The target was PurS from Atribacterota, a subunit of phosphoribosylformylglycinamidine synthase, an enzyme of purine biosynthesis. Its binding site comprised a helix, a neighbouring β-strand and nearby loops.

Target sequence: MRFRGKIVITLKPGVFDPQGVTIKSALHSLGYQETDEVKTGKYFEINLDSNNLDTAQKRLEEMCDQLLANPVIENFHFTVEPSDN

Starting binder, a 124-residue nanobody: QVQLQESGGGLVQAGESLRLSCAASGGTIDDYSSGWFRQAPGKEREFVASIRKNSESTYAMDFVKGRFTISRDNSKNTLYLQMNSLKPEDTAVYYCAARDEKGLISSEDAVDYWGQGTQVTVSS

The two are predicted to dock like this:
């Protein structure tokens, strides 16, 4: 069966985000002075074959643990849905 | 051994919001992967969302379409489920759950501890 995982990777609270700081400065230079904090993250869509939803969920969690997120500084948030593709 | 007690259920109109709470005692909620299940009348209990032990990483069912947000407040030893844009089909008894292992909860088989449940009723 085909599944699609949609995964958002975010920095843990209190972790420094230099790209976010640089983007905030750039936004202020473009006139968006109301901007207070910019935080960056990663987004993944992963299509996979699996026997069932529960197995797909476990495999995607493993991928997050082993590669997609750094467990020291990041959290992951995901859903899995059946896919026709 | 951790004990879980849900609260915050009730009767609401479609489109409204509720926040469910699950207070933990006899243990620290952050030491468990925890989550929410629900059981509608005449149906099997189904998984809704979970949050990972020692982390803010989460897994949620696609059918809630981002309307429900799971969170944990370690200073209050409490798990939350924020339910927005409620629909009549969300009517169910909602159960708090905890797992004594690292992996996220995704099915009843993974649950080690259950709460008593809190009724949520959404009228049209």
């Amino acid at each position: 069966m085909r599944f699609r995982g949609k995964i958002v990777i975010t920095l843990k609270p209190g972790v420094f985000d230099p790209q976010g700081v640089t983007i905030k400065s750039a936004l202020h230079s473009l006139g968006y002075q109301e901007t207070d904090e910019v935080k960056t993250g990663k987004y993944f869509e992963i299509n996979l074959d699996s026997n069932n939803l529960d197995t797909a969920q476990k495999r995607l969690e493993e991928m997050c643990d082993q590669l997609l997120a750094n467990p020291v500084i990041e959290n992951f948030h995901f859903t899995v849905e059946p896919s026709d593709n | 051994q951790v004990q879980l007690q849900e609260s915050g259920g009730g009767l609401v109109q479609a489109g409204e919001s509720l926040r469910l709470s699950c207070a933990a005692s006899g243990g620290t909620i952050d030491d468990y992967s925890s989550g929410w299940f629900r059981q509608a009348p005449g149906k099997e209990r189904e998984f809704v969302a979970s949050i990972r032990k020692n982390s803010e990483s989460t897994y949620a069912m696609d059918f809630v379409k981002g309307r429900f947000t799971i969170s944990r407040d370690n200073s209050k030893n409490t798990l939350y489920l924020q339910m927005n844009s409620l629909k009549p089909e969300d009517t169910a008894v909602y159960y708090c759950a905890a797992r004594d292992e690292k992996g996220l909860i995704s099915s009843e088989d993974a649950v080690d501890y259950w709460g008593q449940g809190t009724q949520v009723t959404v009228s049209s």

Residues were numbered sequentially along each chain, not by an antibody scheme. The nanobody's CDR2 and adjoining framework lay along target strand Asn75–Glu81, while CDR3 faced the acidic helix spanning Leu53–Asp65. All structures and effects on binding were computed, and none was measured in a laboratory. Each variant was built on and compared with the incumbent, the best design up to that point. Replacements always refer to the binder.

Ser57Asn+Lys102Arg+Leu104Arg was predicted to bind far more weakly than the starting design. In CDR2, Ser57 had hydrogen-bonded to the backbone of target Phe76. In CDR3, Leu104 had packed against target Glu61 and bonded to it through its backbone, while Lys102 had no stable partner. The variant gave no reliable pose, so the loss could not be assigned to one replacement.

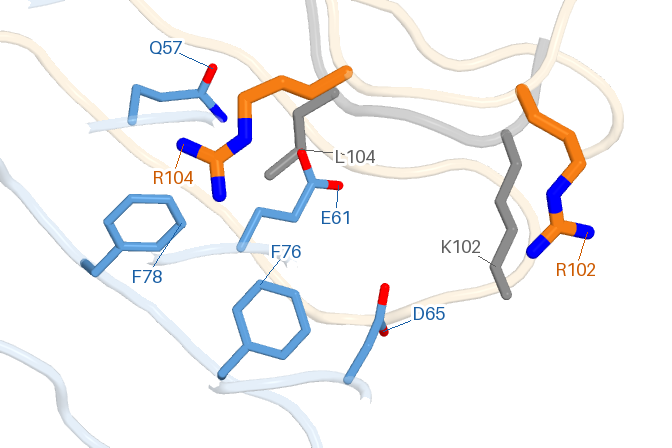
Leu104Arg and Lys102Arg overlaid on the earlier pose near target Glu61, Asp65 and Phe76, with old side chains gray, new ones orange and target residues blue. Here and below, any dashes link polar atoms that lie close in one sampled model; only those that persist from model to model count as bonds in the text.

Predicted affinity fell sharply with Arg52Asn+Glu56Ser+Ser57Met, all in CDR2, and the complex became uncertain. Arg52 had formed salt bridges with target Glu61 and Asp65, which neutral asparagine cannot do. Glu56 had rested against target Pro13 and Asn75, and Ser57 lost its hydroxyl, so several causes were plausible.

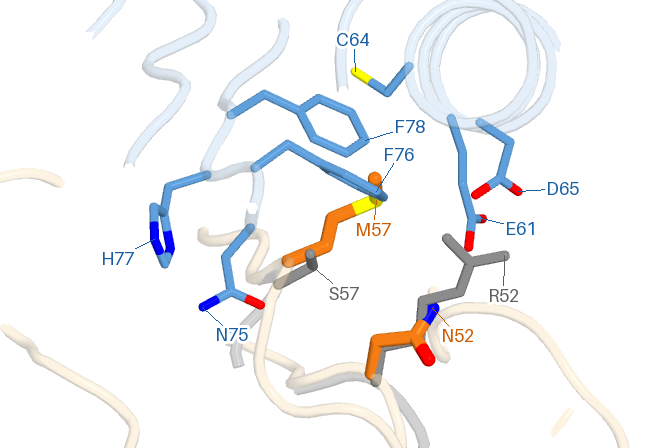
Ser57Met and Arg52Asn overlaid on the earlier pose near target Glu61, Asp65 and Phe76.

Ser57Thr alone was predicted to be very harmful, leaving no dependable pose. Threonine retains the hydroxyl that bonded to target Phe76 but adds a methyl group, suggesting little room for branching against the strand.

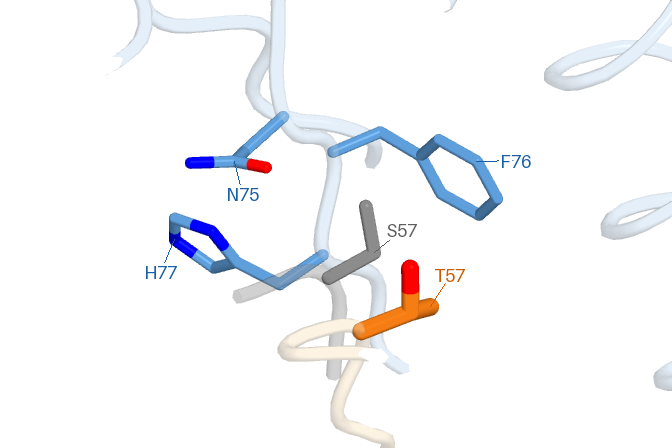
Ser57Thr beside target Asn75, Phe76 and His77.

Ser55Gly+Thr58Arg+Tyr59Thr was much less likely to bind, by the model, and could not be placed with confidence. Ser55 had hydrogen-bonded to target Asn75. Thr58 had paired backbone to backbone with target Phe76 and Phe78 and bonded to His77, while Tyr59 lay against target Gln57, Phe78 and Thr79. Together, the changes may have disrupted the strand pairing.

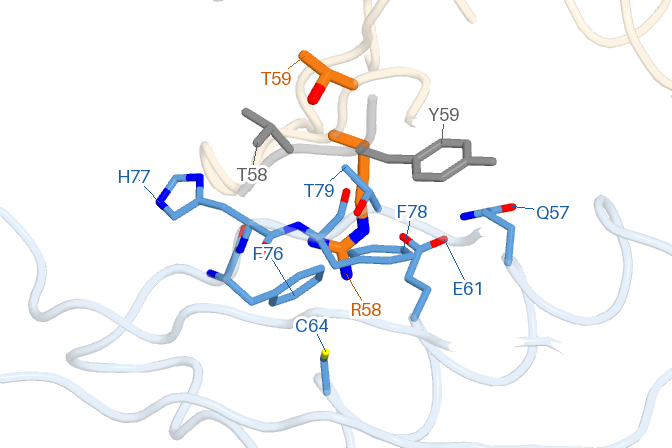
Thr58Arg and Tyr59Thr overlaid on the earlier pose near target Phe76, His77 and Phe78.

The CDR3 variant Lys102Leu+Gly103Pro+Leu104Met was expected to be a far weaker binder. Its pose was unresolved. Gly103 had only grazed target Glu61, but a rigid proline there could have distorted the adjacent backbone bond from Leu104. A positive charge near the acidic helix was also removed.

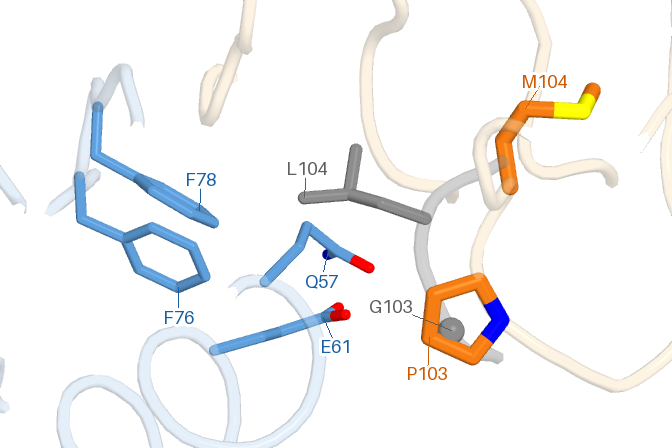
Leu104Met and Gly103Pro overlaid on the earlier pose near target Gln57, Glu61 and Phe76.

With Ser106Thr, predicted affinity fell. This CDR3 serine had hydrogen-bonded to target Asp54 and Gln57. Threonine kept the Asp54 bond and still packed against Gln57 but no longer bonded to it, perhaps because the added methyl group shifted the hydroxyl.

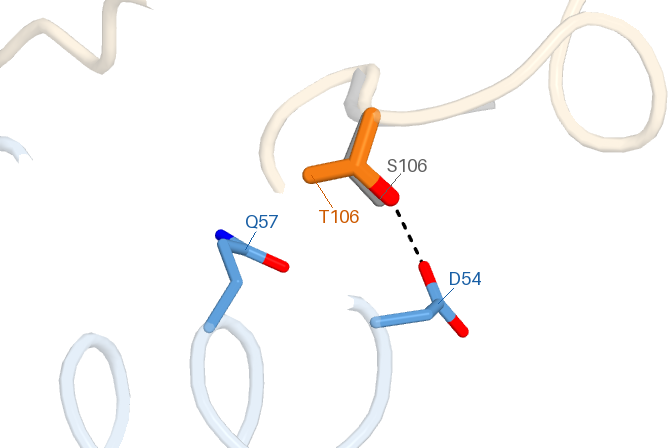
Ser106Thr beside target Asp54 and Gln57.

The model rated Arg52Ile+Tyr59His+Gly103Asp far less likely to bind and found no convincing arrangement. Isoleucine could not reproduce the Arg52 salt bridges, histidine altered the ring lying against target Phe78, and aspartate brought negative charge toward target Glu61. Their separate effects were unknown.

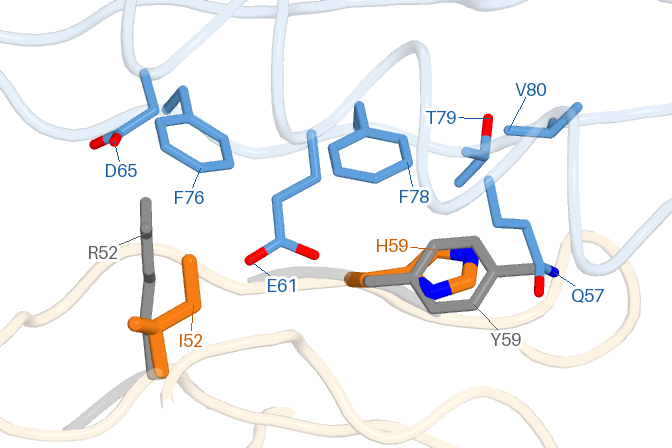
Tyr59His and Arg52Ile near target Glu61, Asp65 and Phe78.

Tyr59Phe was predicted to be harmless but no improvement, and was not retained. Phenylalanine preserved the packing against target Gln57, Phe78 and Thr79 and also reached Val80, while binder Ser55 lost its bond to target Asn75. The tyrosine hydroxyl appeared dispensable.

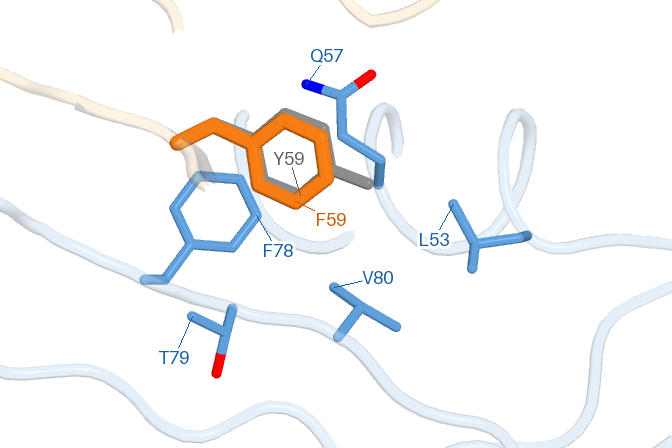
Tyr59Phe beside target Gln57, Phe78, Thr79 and Val80.

Arg52Leu+Tyr59Phe+Ser107Phe was predicted to bind much more weakly, without a credible pose. Because Tyr59Phe alone had been tolerated, suspicion fell on losing the Arg52 salt bridges or adding a bulky ring at CDR3 position 107, where serine had just brushed target Asp54.

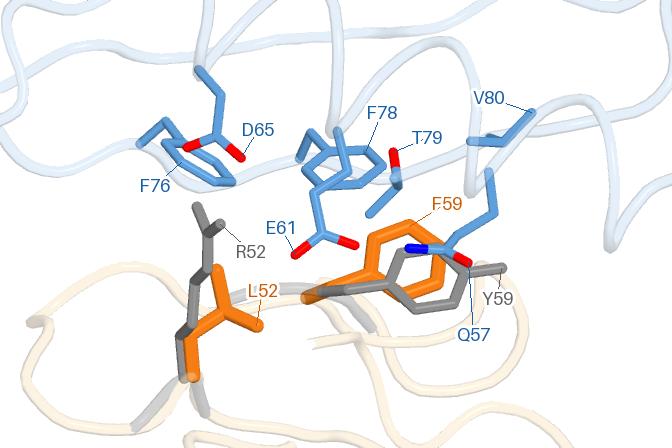
Tyr59Phe and Arg52Leu overlaid on the earlier pose near target Glu61, Asp65 and Phe78.

For Ser55Tyr+Tyr59Phe+Leu104Thr, predicted affinity dropped steeply. No trustworthy complex emerged. Tyrosine may have been too large for the place of Ser55 beside target Asn75, or threonine may have covered target Glu61 less well than Leu104.

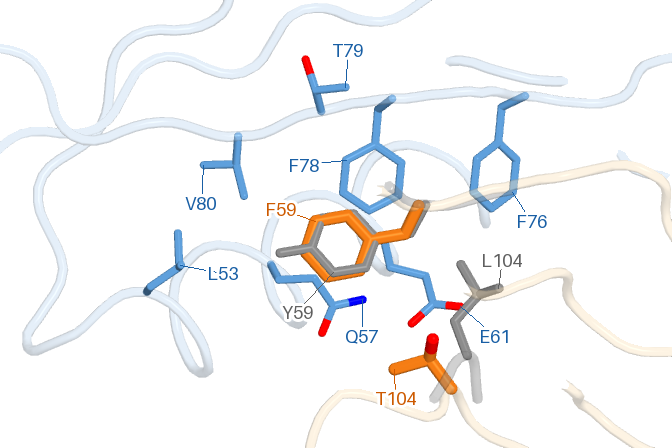
Tyr59Phe and Leu104Thr near target Glu61, Phe76 and Phe78.

Glu56Asp+Lys102Arg+Ala110Ser was predicted to bind more tightly and became the incumbent. Arg102 formed a salt bridge with target Asp65, where lysine had made no lasting contact. The shorter Asp56 kept the backbone bond to target Asn75 but gave up the packing against Pro13 and Asn75. Ser110, like the alanine before it, had no consistent target contact. The new salt bridge was a plausible source of the gain, although Lys102Arg was never tested alone and had not rescued the first variant.

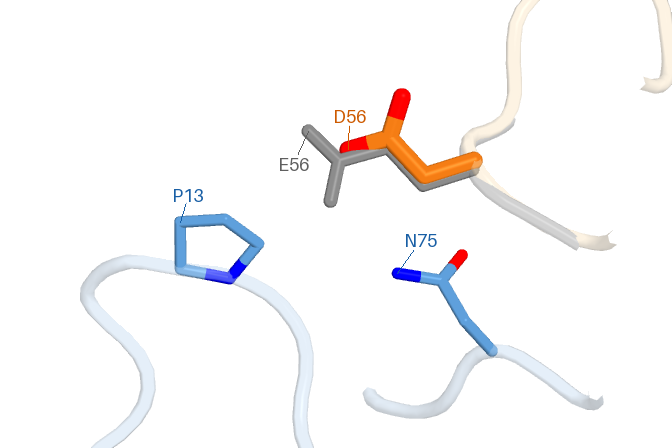
Glu56Asp beside target Pro13 and Asn75.

By the model, Ser106Ala was far less likely to bind than this new incumbent. Alanine lacks the hydroxyl that had bonded to target Asp54 and Gln57, and the pose became uncertain. Together with the milder threonine result, this suggested that the hydroxyl helped anchor CDR3.

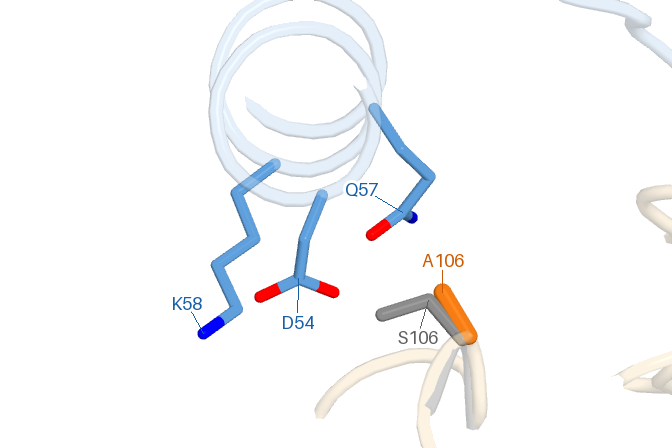
Ser106Ala overlaid on the earlier pose near target Asp54, Gln57 and Lys58.

Ser55Thr+Tyr59Val+Leu104Gln was expected to be a much weaker binder. Thr55 scarcely reached target Asn75, and neighbouring Asp56 lost its backbone bond to that residue. Val59 kept target Gln57 and Phe78 but not Thr79 or Val80, both contacted by tyrosine in the incumbent. Gln104 held target Glu61 but lost the leucine's packing against Phe78. Binder Ile105 gained a backbone bond to target Gln57 as Ser106 lost its own bond there. The damage may have been cumulative.

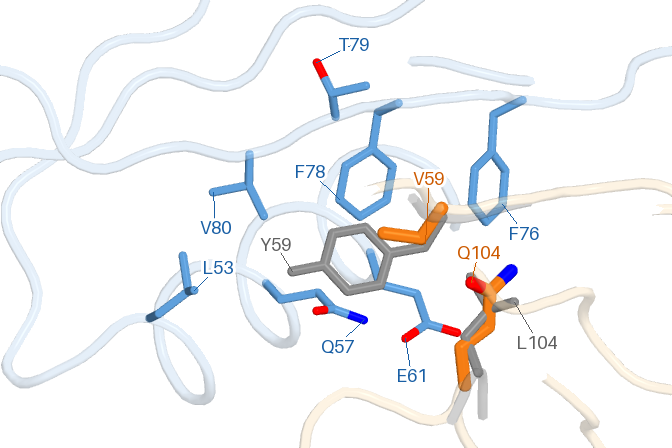
Tyr59Val and Leu104Gln near target Gln57, Glu61 and Phe78.

A large fall in predicted affinity followed Ser57Ile, which yielded no reliable pose. Isoleucine is branched and cannot make the serine's side-chain bond to target Phe76. As with threonine, crowding against the strand was a reasonable explanation.

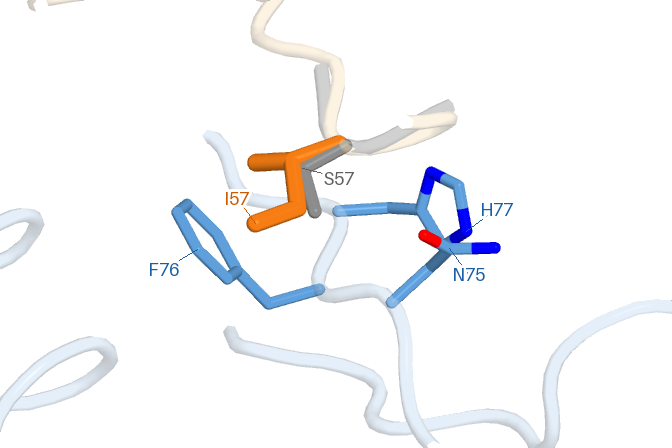
Ser57Ile overlaid on the earlier pose near target Asn75, Phe76 and His77.

Asp56Gln was predicted to be strongly harmful, and the binder could no longer be confidently positioned. Asp56 had bonded to target Asn75 through its backbone, so the contacts did not explain the result. Since glutamate had also supported a pose, negative charge may have mattered here.

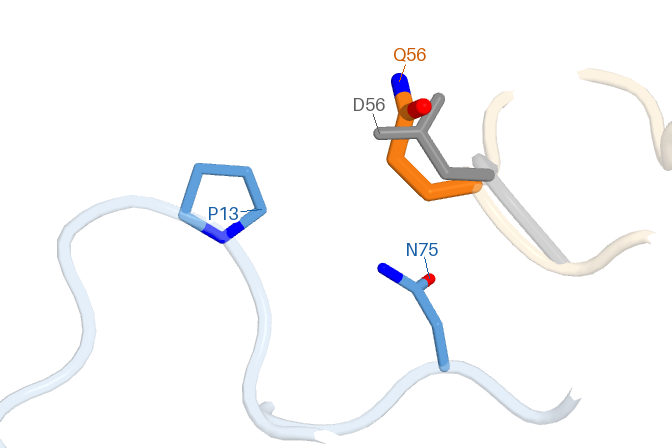
Asp56Gln overlaid on the earlier pose near target Pro13 and Asn75.

Predicted affinity rose with Tyr59Leu, which was carried forward. Leucine packed against target Gln57 and Phe78 but relinquished Thr79 and Val80. Elsewhere, binder Ser106 lost its bond to target Gln57, and binder Lys65 approached the like-charged target Lys6. These contacts did not account for the gain. Leucine may simply have fitted better, since valine had reached the same partners in a variant that fared poorly. The result also suggested that the lost Gln57 bond did not fully explain Ser106Thr.

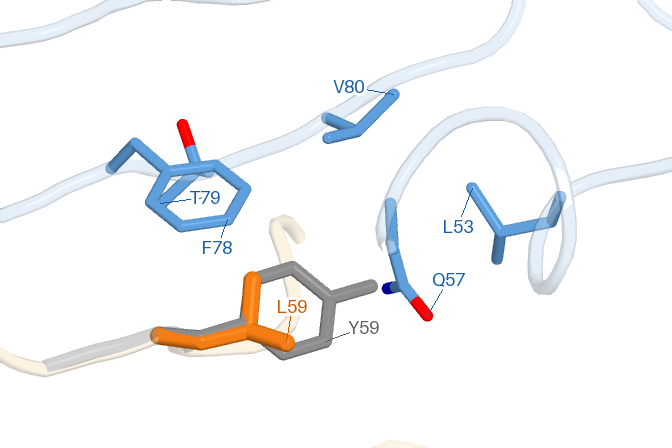
Tyr59Leu beside target Gln57, Phe78, Thr79 and Val80.

Gly103Lys was predicted to be helpful and joined the incumbent. Where glycine had hardly met target Glu61, lysine packed against it and formed a salt bridge with target Asp65. Binder Lys65 also no longer lay close to target Lys6. A long, positively charged side chain apparently suited this acidic stretch of helix.

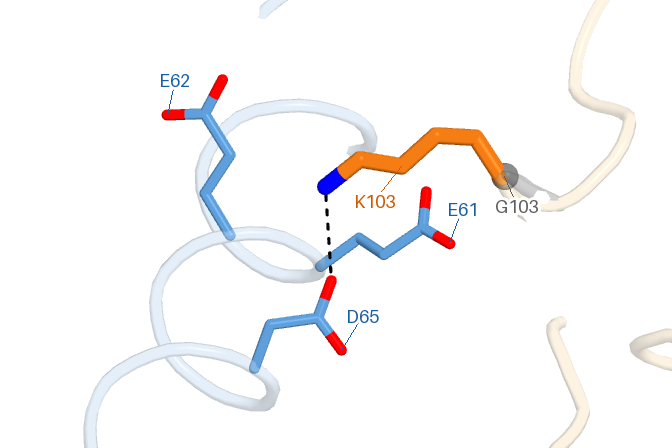
Gly103Lys beside target Glu61, Glu62 and Asp65.

Ser55Leu was predicted to bind far more weakly, with no well-defined pose. Leucine removed the hydroxyl that bonded to target Asn75 and added bulk. Because Tyr59Phe had lost that bond without penalty, size or hydrophobicity was probably part of the problem.

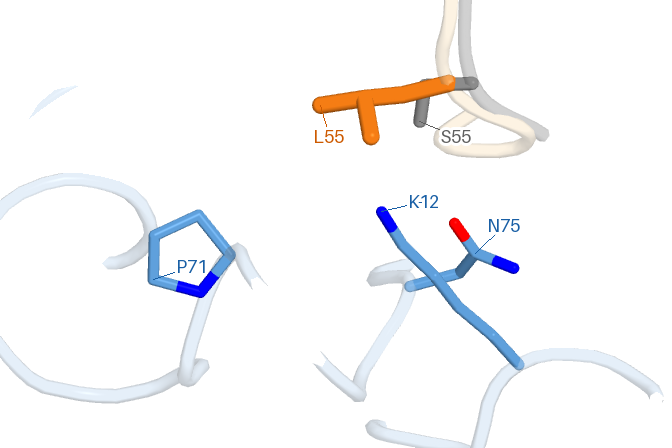
Ser55Leu overlaid on the earlier pose near target Lys12, Pro71 and Asn75.

The best design overall carried Glu56Asp+Tyr59Leu+Lys102Arg+Gly103Lys+Ala110Ser. It was expected to be a far stronger binder than the starting nanobody, and its interface was modelled with confidence.

Final sequence: QVQLQESGGGLVQAGESLRLSCAASGGTIDDYSSGWFRQAPGKEREFVASIRKNSDSTLAMDFVKGRFTISRDNSKNTLYLQMNSLKPEDTAVYYCAARDERKLISSEDSVDYWGQGTQVTVSS

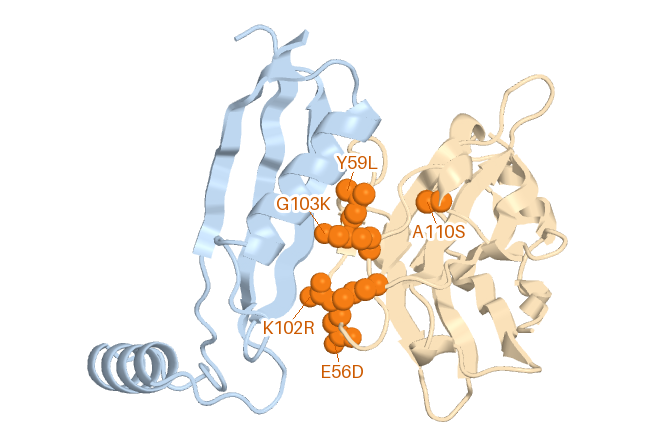
The whole final complex, with the target pale blue, the binder pale orange and side chains that differ from the start as orange spheres.

Overall, the predictions favored a binder that paired with the target's strand and offered positive charge to its helix. Along the strand, binder Thr58 and Ala60 supplied backbone bonds to target Phe76 and Phe78. The preferred side chains nearby were small serines at binder positions 55 and 57, an acidic residue at 56, and leucine at 59, against target Gln57 and Phe78. On the helix, the model favored binder Arg52, Arg102 and Lys103 around target Glu61 and Asp65, Leu104 against target Glu61 and Phe76, and the Ser106 hydroxyl at target Asp54. It disfavored bulk at binder position 55, branching at 57, glutamine at 56, and either alanine or threonine at 106. Variants replacing Arg52 or Leu104 were all predicted to bind much more weakly, although each carried other changes, so the case for keeping those residues was less direct.